# Nanobody variants against a cupin type-2 domain-containing protein

Target, a cupin type-2 domain-containing protein or one domain of it: MCAGLAACPPRTGYLACHRHTQAEIYYITAGSGVVVIDGTEHVVSKGAVVFIPGDAEHGVRNEGEESLEWFYVFPTAGFGDVVYRFSRETKL

Starting nanobody, numbered sequentially along the chain: QVQLVESGGGLVQAGGSLRLSCAASGRTDRVYAYGWFRQAPGKEREFVAAIRVSGGSTYYADSVKGRFTISRDNAKNTVYLQMNSLKPEDTAVYYCAAGWGYGDPGGFGEHAFYWGQGTQVTVSS

This is the structural model for those sequences.
Amino acid sequence: MCAGLAACPPRTGYLACHRHTQAEIYYITAGSGVVVIDGTEHVVSKGAVVFIPGDAEHGVRNEGEESLEWFYVFPTAGFGDVVYRFSRETKL
Amino acid sequence: QVQLVESGGGLVQAGGSLRLSCAASGRTDRVYAYGWFRQAPGKEREFVAAIRVSGGSTYYADSVKGRFTISRDNAKNTVYLQMNSLKPEDTAVYYCAAGWGYGDPGGFGEHAFYWGQGTQVTVSS
Repeated sequence: MCAGLAACPPRTGYLACHRHTQAEIYYITAGSGVVVIDGTEHVVSKGAVVFIPGDAEHGVRNEGEESLEWFYVFPTAGFGDVVYRFSRETKL
Repeated sequence: QVQLVESGGGLVQAGGSLRLSCAASGRTDRVYAYGWFRQAPGKEREFVAAIRVSGGSTYYADSVKGRFTISRDNAKNTVYLQMNSLKPEDTAVYYCAAGWGYGDPGGFGEHAFYWGQGTQVTVSS
């Protein structure tokens, strides 16, 4: 397993839509915002658990006043196998 | 907010070298890592390299290992990508990105919340 802590900035922050073959879990640790999975918007807040299926296009949007923060985890031993592919159109 | 401005792109012969620069300004005190992505015509944007601000650890995509070097000048708040032994397949728009949060530089794609406008690199055969 490999993991990290992402922090999406307030007001206009976003993580551009991308995909990778590995499934991923987000655990929202602070703030609230929107996680987009295959074009579907999911409102999230602290305590939310988000499962992202393998190869699903996903991104994050934060229009709020606080940082949106989450713990993420991959099922791989490291990031060496994770190939990030961002959409040619990365609008959220 | 963070602003990123890339420079140093251009036309270069295969086997040549080019150095890209990315000047960061604004609220850079919260940035934990910087990185480079590239997008070739008709392809998805892909990760190239990342460097952590603290400790300077780096991570490279397999396609560029041994040829590209990411580095940072803390005093100038500038990130560099030294590209050696360039190949036609390295032709792309290169984007600088800045990351928030905390993690391994290999996971930089989870953290890239600020982007530059891109600089074109063209490698002729």

Every structure and outcome here is a computer prediction, with nothing measured in a laboratory.

## Glutamate in place of Gly109, glycine in place of Ala112

In the binder's CDR3 loop, Gly109 grazes target Leu15, Tyr84 and Phe86, and Ala112 grazes target Tyr14 and Leu15. How does this variant compare with the starting sequence?

Result: It ranks far worse, with no reliable pose. Charge beside hydrophobic residues or a looser loop could be responsible. The start remains the parent sequence, which changes only when a variant outranks it.

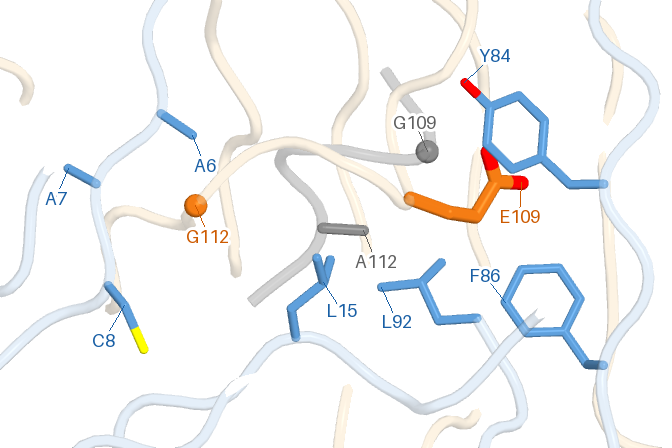
Glu109 and Gly112 near target Leu15, Tyr84 and Phe86, with old side chains gray, new ones orange and target residues blue. These views use one predicted model apiece and draw its polar contacts as dashes; the text follows the consensus of the predictions, so the two can differ.

## Alanine in place of Tyr59, tyrosine in place of Glu110

Binder Tyr59, in CDR2, hydrogen-bonds to the backbone of target Gly80. Glu110, in CDR3, lies against target Tyr72, Phe74 and Tyr84 and hydrogen-bonds to Tyr84, but sits near the target's negative Glu24. What do these replacements do?

Result: They are predicted to diminish binding sharply, and the pose is uncertain. Lost hydrogen bonds or added bulk may outweigh any relief from charge repulsion.

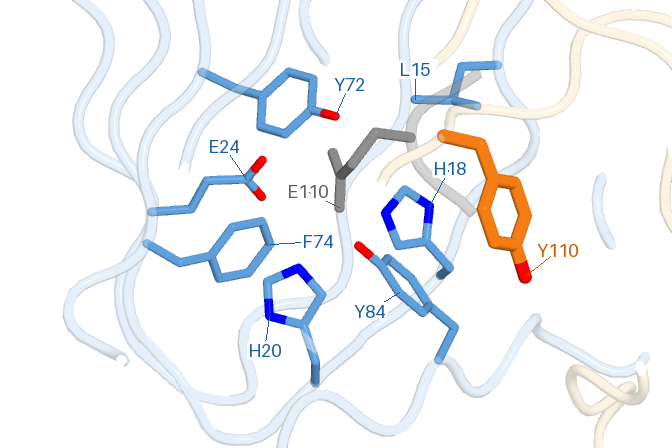
Tyrosine in place of Glu110, overlaid on the parent's pose near target Glu24, Tyr72 and Tyr84.

## Valines in place of Gly106 and Gly107

Both CDR3 glycines brush target Phe79 and Tyr84, and Gly107 also brushes target Tyr72. How do valines fare?

Result: The variant ranks much worse and has no dependable pose. Branched side chains may prevent a turn that glycine allows.

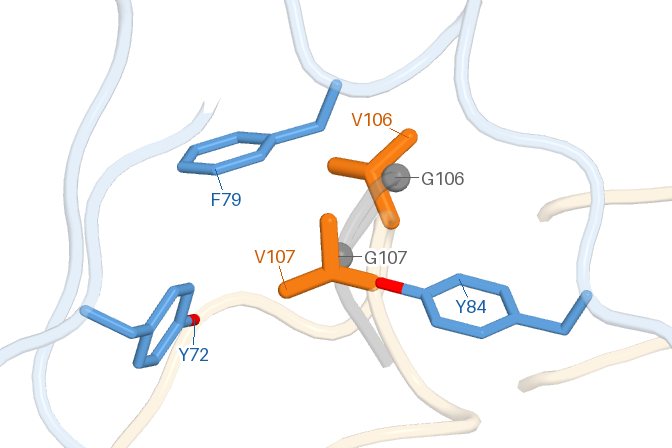
Val106 and Val107 beside target Tyr72, Phe79 and Tyr84.

## Asparagine in place of Gly107

What if only Gly107, with its light contact to those target rings, changes to a polar residue?

Result: This is expected to hurt badly, with no trustworthy pose. Since asparagine tolerates many glycine-like backbone angles, lack of room is a plausible cause.

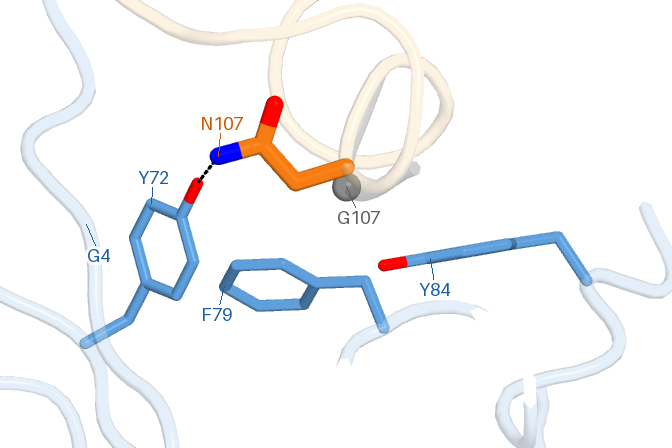
Asn107 near target Tyr72, Phe79 and Tyr84.

## Asparagine in place of Trp100, serine in place of Glu110

Trp100, in CDR3, rests on target Ala7 and Pro9, while Glu110 hydrogen-bonds to target Tyr84. What is the effect of smaller polar residues?

Result: The variant ranks worse, and its pose is uncertain. Both replacements remove packing surface, so either could be responsible.

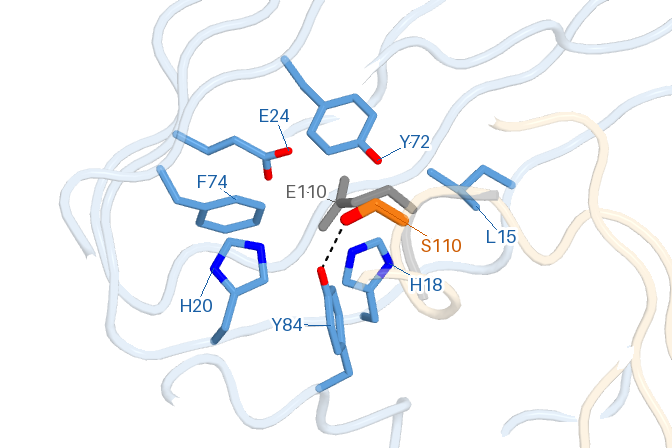
Ser110 near target Glu24, Tyr72, Phe74 and Tyr84.

## Proline in place of Gly106

Gly106 only skims target Phe79 and Tyr84. How does a rigid residue do here?

Result: Proline is predicted to diminish binding greatly, leaving no reliable pose. Its ring may forbid a backbone shape the loop needs.

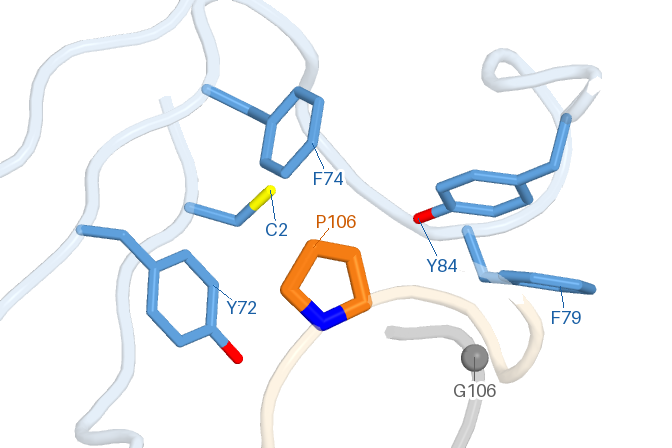
Pro106 near target Phe79 and Tyr84.

## Tryptophan in place of Tyr102

Tyr102, in CDR3, forms a backbone-to-backbone hydrogen bond with target Leu5. Does a larger ring matter?

Result: The variant ranks about level, so the parent sequence stays. The bond persists and the ring adds no packing, which probably explains the tie.

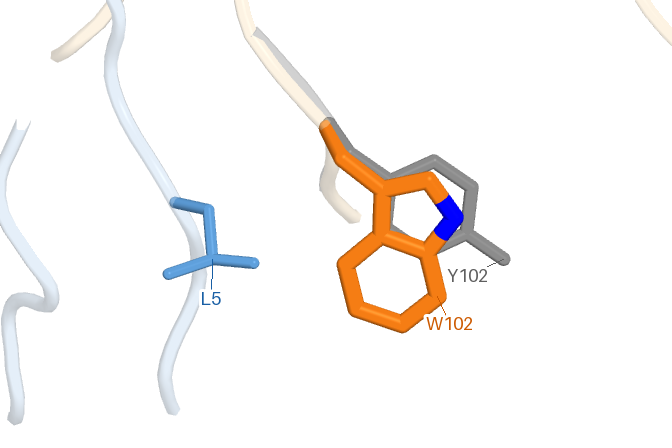
Trp102 beside target Leu5.

## Asparagine in place of Gly101

Gly101, in CDR3, lightly touches the target strand at Leu5, Ala6 and Ala7. What does a side chain do here?

Result: It is expected to hurt severely, and no convincing pose emerges. It may keep the two backbones from lying close together.

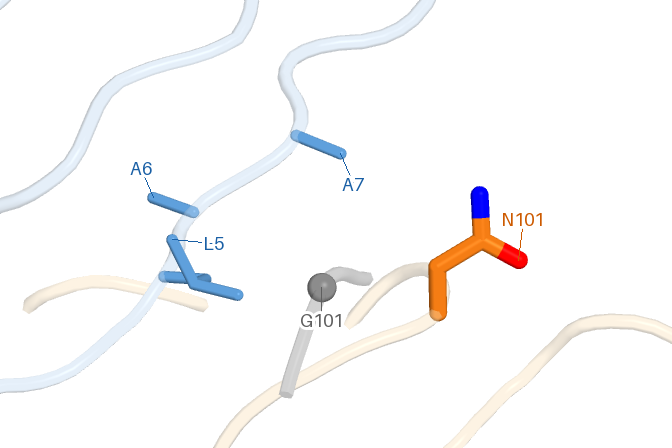
Asn101 along target Leu5, Ala6 and Ala7.

## Arginine in place of Tyr102

Tyr102 holds target Leu5 through its backbone. Does a positive side chain change the prediction?

Result: Arginine ranks far worse, without a dependable pose. A backbone bond alone cannot explain this, though charge may suit the neighboring leucine poorly.

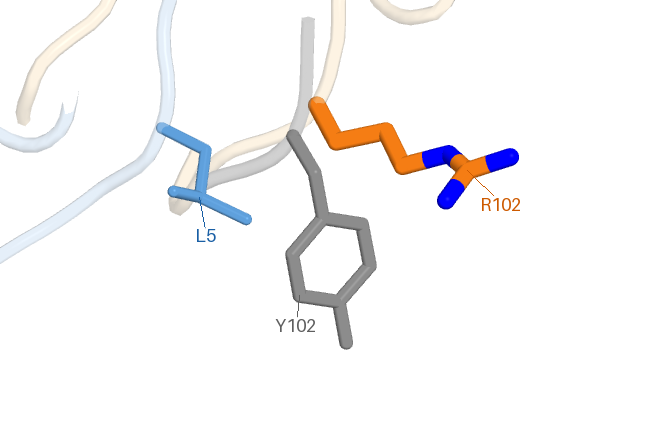
Arg102 beside target Leu5.

## Isoleucine in place of Trp100

The ring of Trp100 lies on target Ala7 and Pro9. How does a smaller hydrophobic residue compare?

Result: Isoleucine is predicted to boost binding and enters the parent sequence. It packs against target Ala7 but gives up Pro9. Contacts alone do not explain the gain; isoleucine's preference for an extended backbone may suit the target strand.

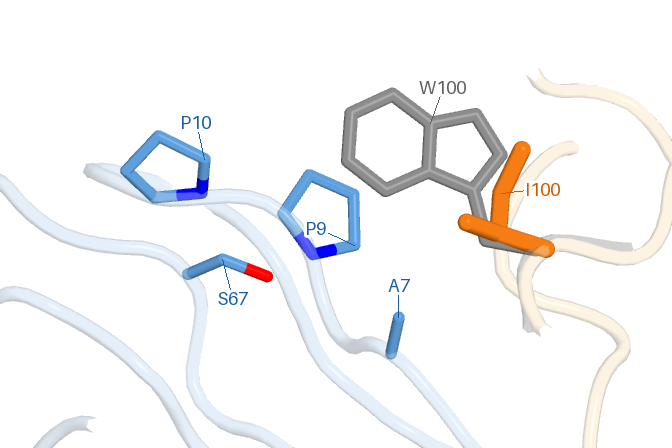
Ile100 near target Ala7 and Pro9.

## Arginine in place of Gly107, tyrosine in place of Phe113

Gly107 brushes target Tyr72, Phe79 and Tyr84. Phe113, in CDR3, nestles among target Ala6 through Pro9, Tyr14, Leu15 and Trp70. What follows from enlarging both?

Result: The pair is expected to hurt greatly, and the pose is unreliable. Given the asparagine variant at 107, arginine could account for this alone, though a hydroxyl may also fit the hydrophobic pocket poorly.

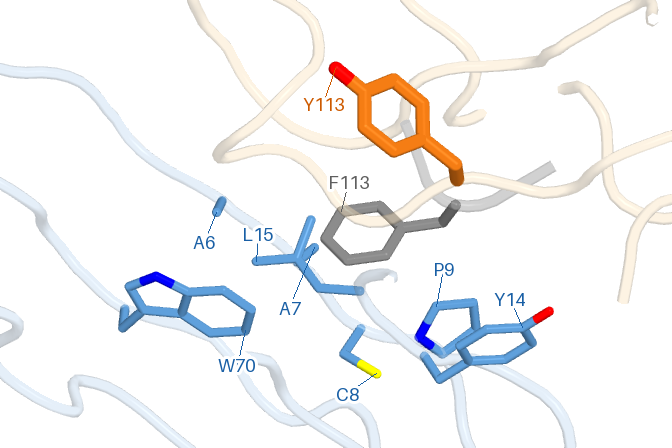
Tyr113 among target Pro9, Tyr14, Leu15 and Trp70.

## Methionine in place of Gly109

Gly109 makes only glancing contact with target Leu15, Tyr84 and Phe86. What does a flexible nonpolar side chain do?

Result: It ranks better and joins Ile100 in the parent sequence. Met109 packs against target His18, Tyr84 and Phe86, probably filling vacant space. Binder His111 gains contact with target Leu5, and a hydrogen bond to the backbone of target Phe86 shifts from binder Arg45 to Glu44.

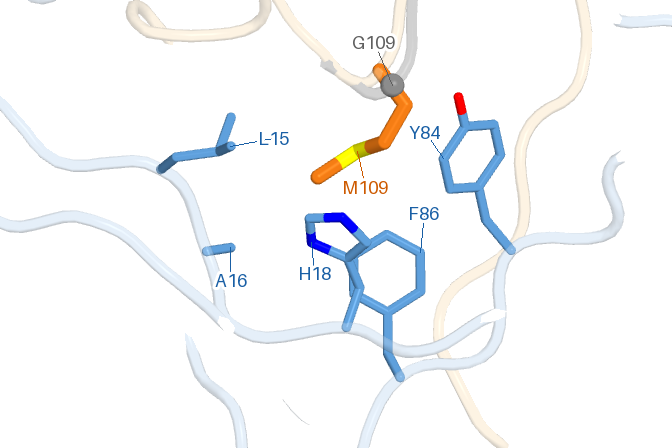
Met109 near target His18, Tyr84 and Phe86.

## Asparagine in place of Tyr59, serine in place of Gly101

Tyr59 now only grazes target Phe79 and Gly80, and Gly101 grazes target Leu5 and Ala7. How does this pair rank?

Result: It ranks much worse, with no trustworthy pose. Serine may crowd the strand, as suspected for asparagine at 101, but the loss of tyrosine could also contribute.

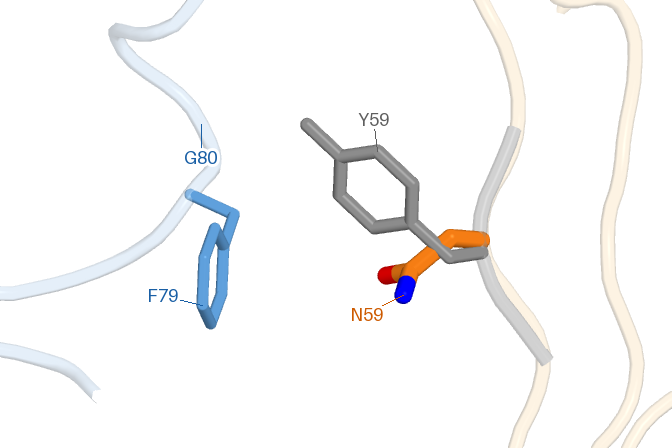
Asparagine in place of Tyr59, overlaid on the parent's pose near target Phe79 and Gly80.

## Aspartate in place of Glu110

Glu110 lies among the target's aromatic rings, bonded to Tyr84 and close to Glu24. Does shortening it matter?

Result: Aspartate is predicted to diminish binding steeply, and the pose is uncertain. The charge is unchanged, so glutamate's reach probably supports its packing and hydrogen bond.

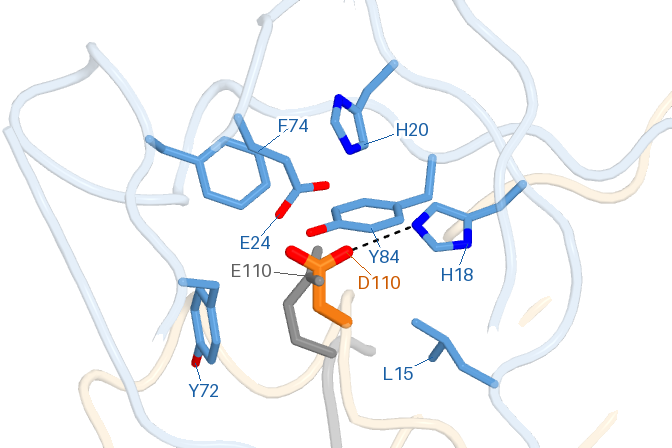
Asp110 near target Glu24, Tyr72, Phe74 and Tyr84.

## Tyrosine in place of Met109, leucine in place of Phe113

Met109 meets target His18, Tyr84 and Phe86, while Phe113 fills the pocket by target Tyr14, Leu15 and Trp70. What happens when one gains a ring and the other loses one?

Result: The variant ranks far worse and lacks a reliable pose. Tyrosine may crowd its site, leucine may underfill its pocket, or both.

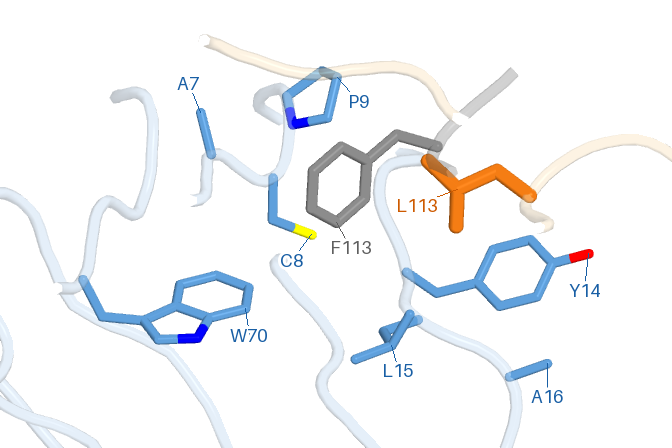
Leu113 among target Pro9, Tyr14, Leu15 and Trp70.

## Isoleucine in place of Tyr102, valine in place of Met109

Tyr102 bonds to the backbone of target Leu5, and Met109 lies against target His18, Tyr84 and Phe86. How do branched side chains compare?

Result: Together they are expected to help, and both enter the parent sequence. Ile102 keeps the backbone bond and adds packing on target Leu5. Val109 retains methionine's partners, although binder Glu44 loses its bond to target Phe86. Snugger hydrophobic contact is a plausible reason, but neither replacement can be credited alone.

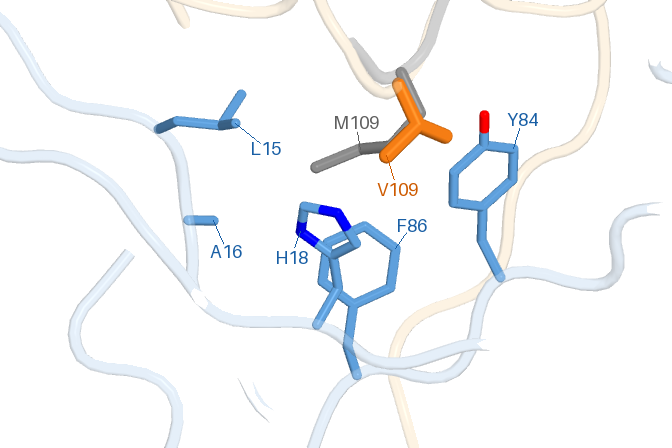
Valine in place of Met109 near target His18, Tyr84 and Phe86.

## Arginine in place of Tyr59

Tyr59 sits in light contact with target Phe79 and Gly80. What does arginine do there?

Result: It is expected to hurt badly, with no convincing pose. Such slight contacts do not explain the drop; tyrosine may help support the binder's own loops.

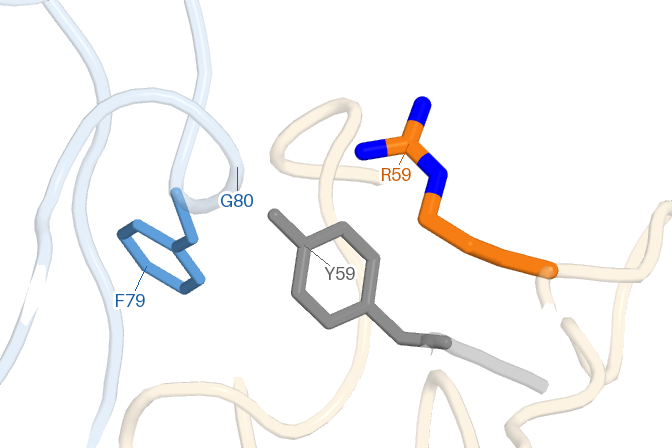
Arg59 near target Phe79 and Gly80.

## Histidine in place of Val109

Val109 rests against target His18, Tyr84 and Phe86. How does a polar ring fare?

Result: Histidine ranks far worse and is not kept. It still meets target Tyr84 and Phe86 but loses His18. Binder Glu44 gains packing on target Arg85, while the backbone of binder Gly42 loses its hydrogen bond to target Arg88. The ring may fit this space less well than an aliphatic side chain.

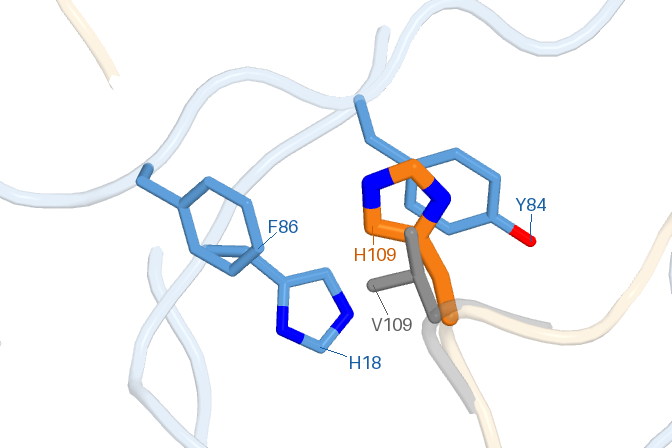
His109 near target His18, Tyr84 and Phe86.

## The resulting design

The best design has isoleucine in place of both Trp100 and Tyr102, and valine in place of Gly109. It ranks far better than the start, with a confidently predicted interface.

Final sequence: QVQLVESGGGLVQAGGSLRLSCAASGRTDRVYAYGWFRQAPGKEREFVAAIRVSGGSTYYADSVKGRFTISRDNAKNTVYLQMNSLKPEDTAVYYCAAGIGIGDPGGFVEHAFYWGQGTQVTVSS

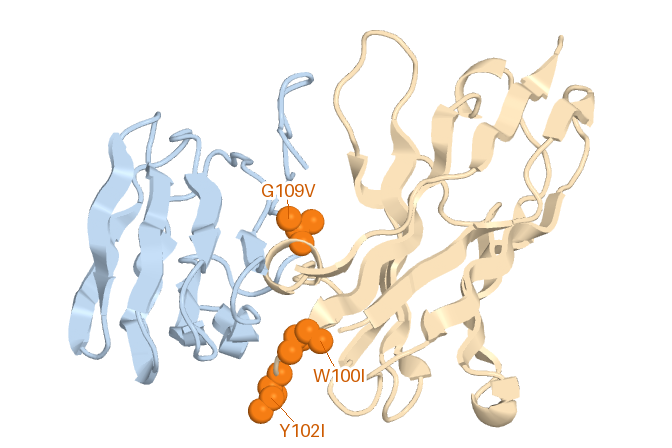
The final complex, with the target pale blue, the binder pale orange and the changed side chains as orange spheres.

## What this target wants from a binder

The predictions favor a CDR3 that pairs with the target's strand. Binder Ile100 and Ile102 pack against target Ala7 and Leu5, respectively, and hydrogen-bond to their backbones. Position 109 favors an aliphatic residue, valine or methionine, against target His18, Tyr84 and Phe86.

They also favor keeping binder Glu110, bonded to target Tyr84 despite the nearby negative charge, and Phe113 in its hydrophobic pocket, although Phe113 was never replaced alone. Other contacts go untested: binder His111 bonds to target Leu5 and Tyr72, framework Phe37 and Arg45 pack against target Phe86, and framework Glu44 forms salt bridges with target Arg19 and Arg85.

The predictions argue against replacing binder Gly101, Gly106, Gly107 or Tyr59, however light their contacts, and against arginine at 102, histidine at 109 or a shorter acid at 110.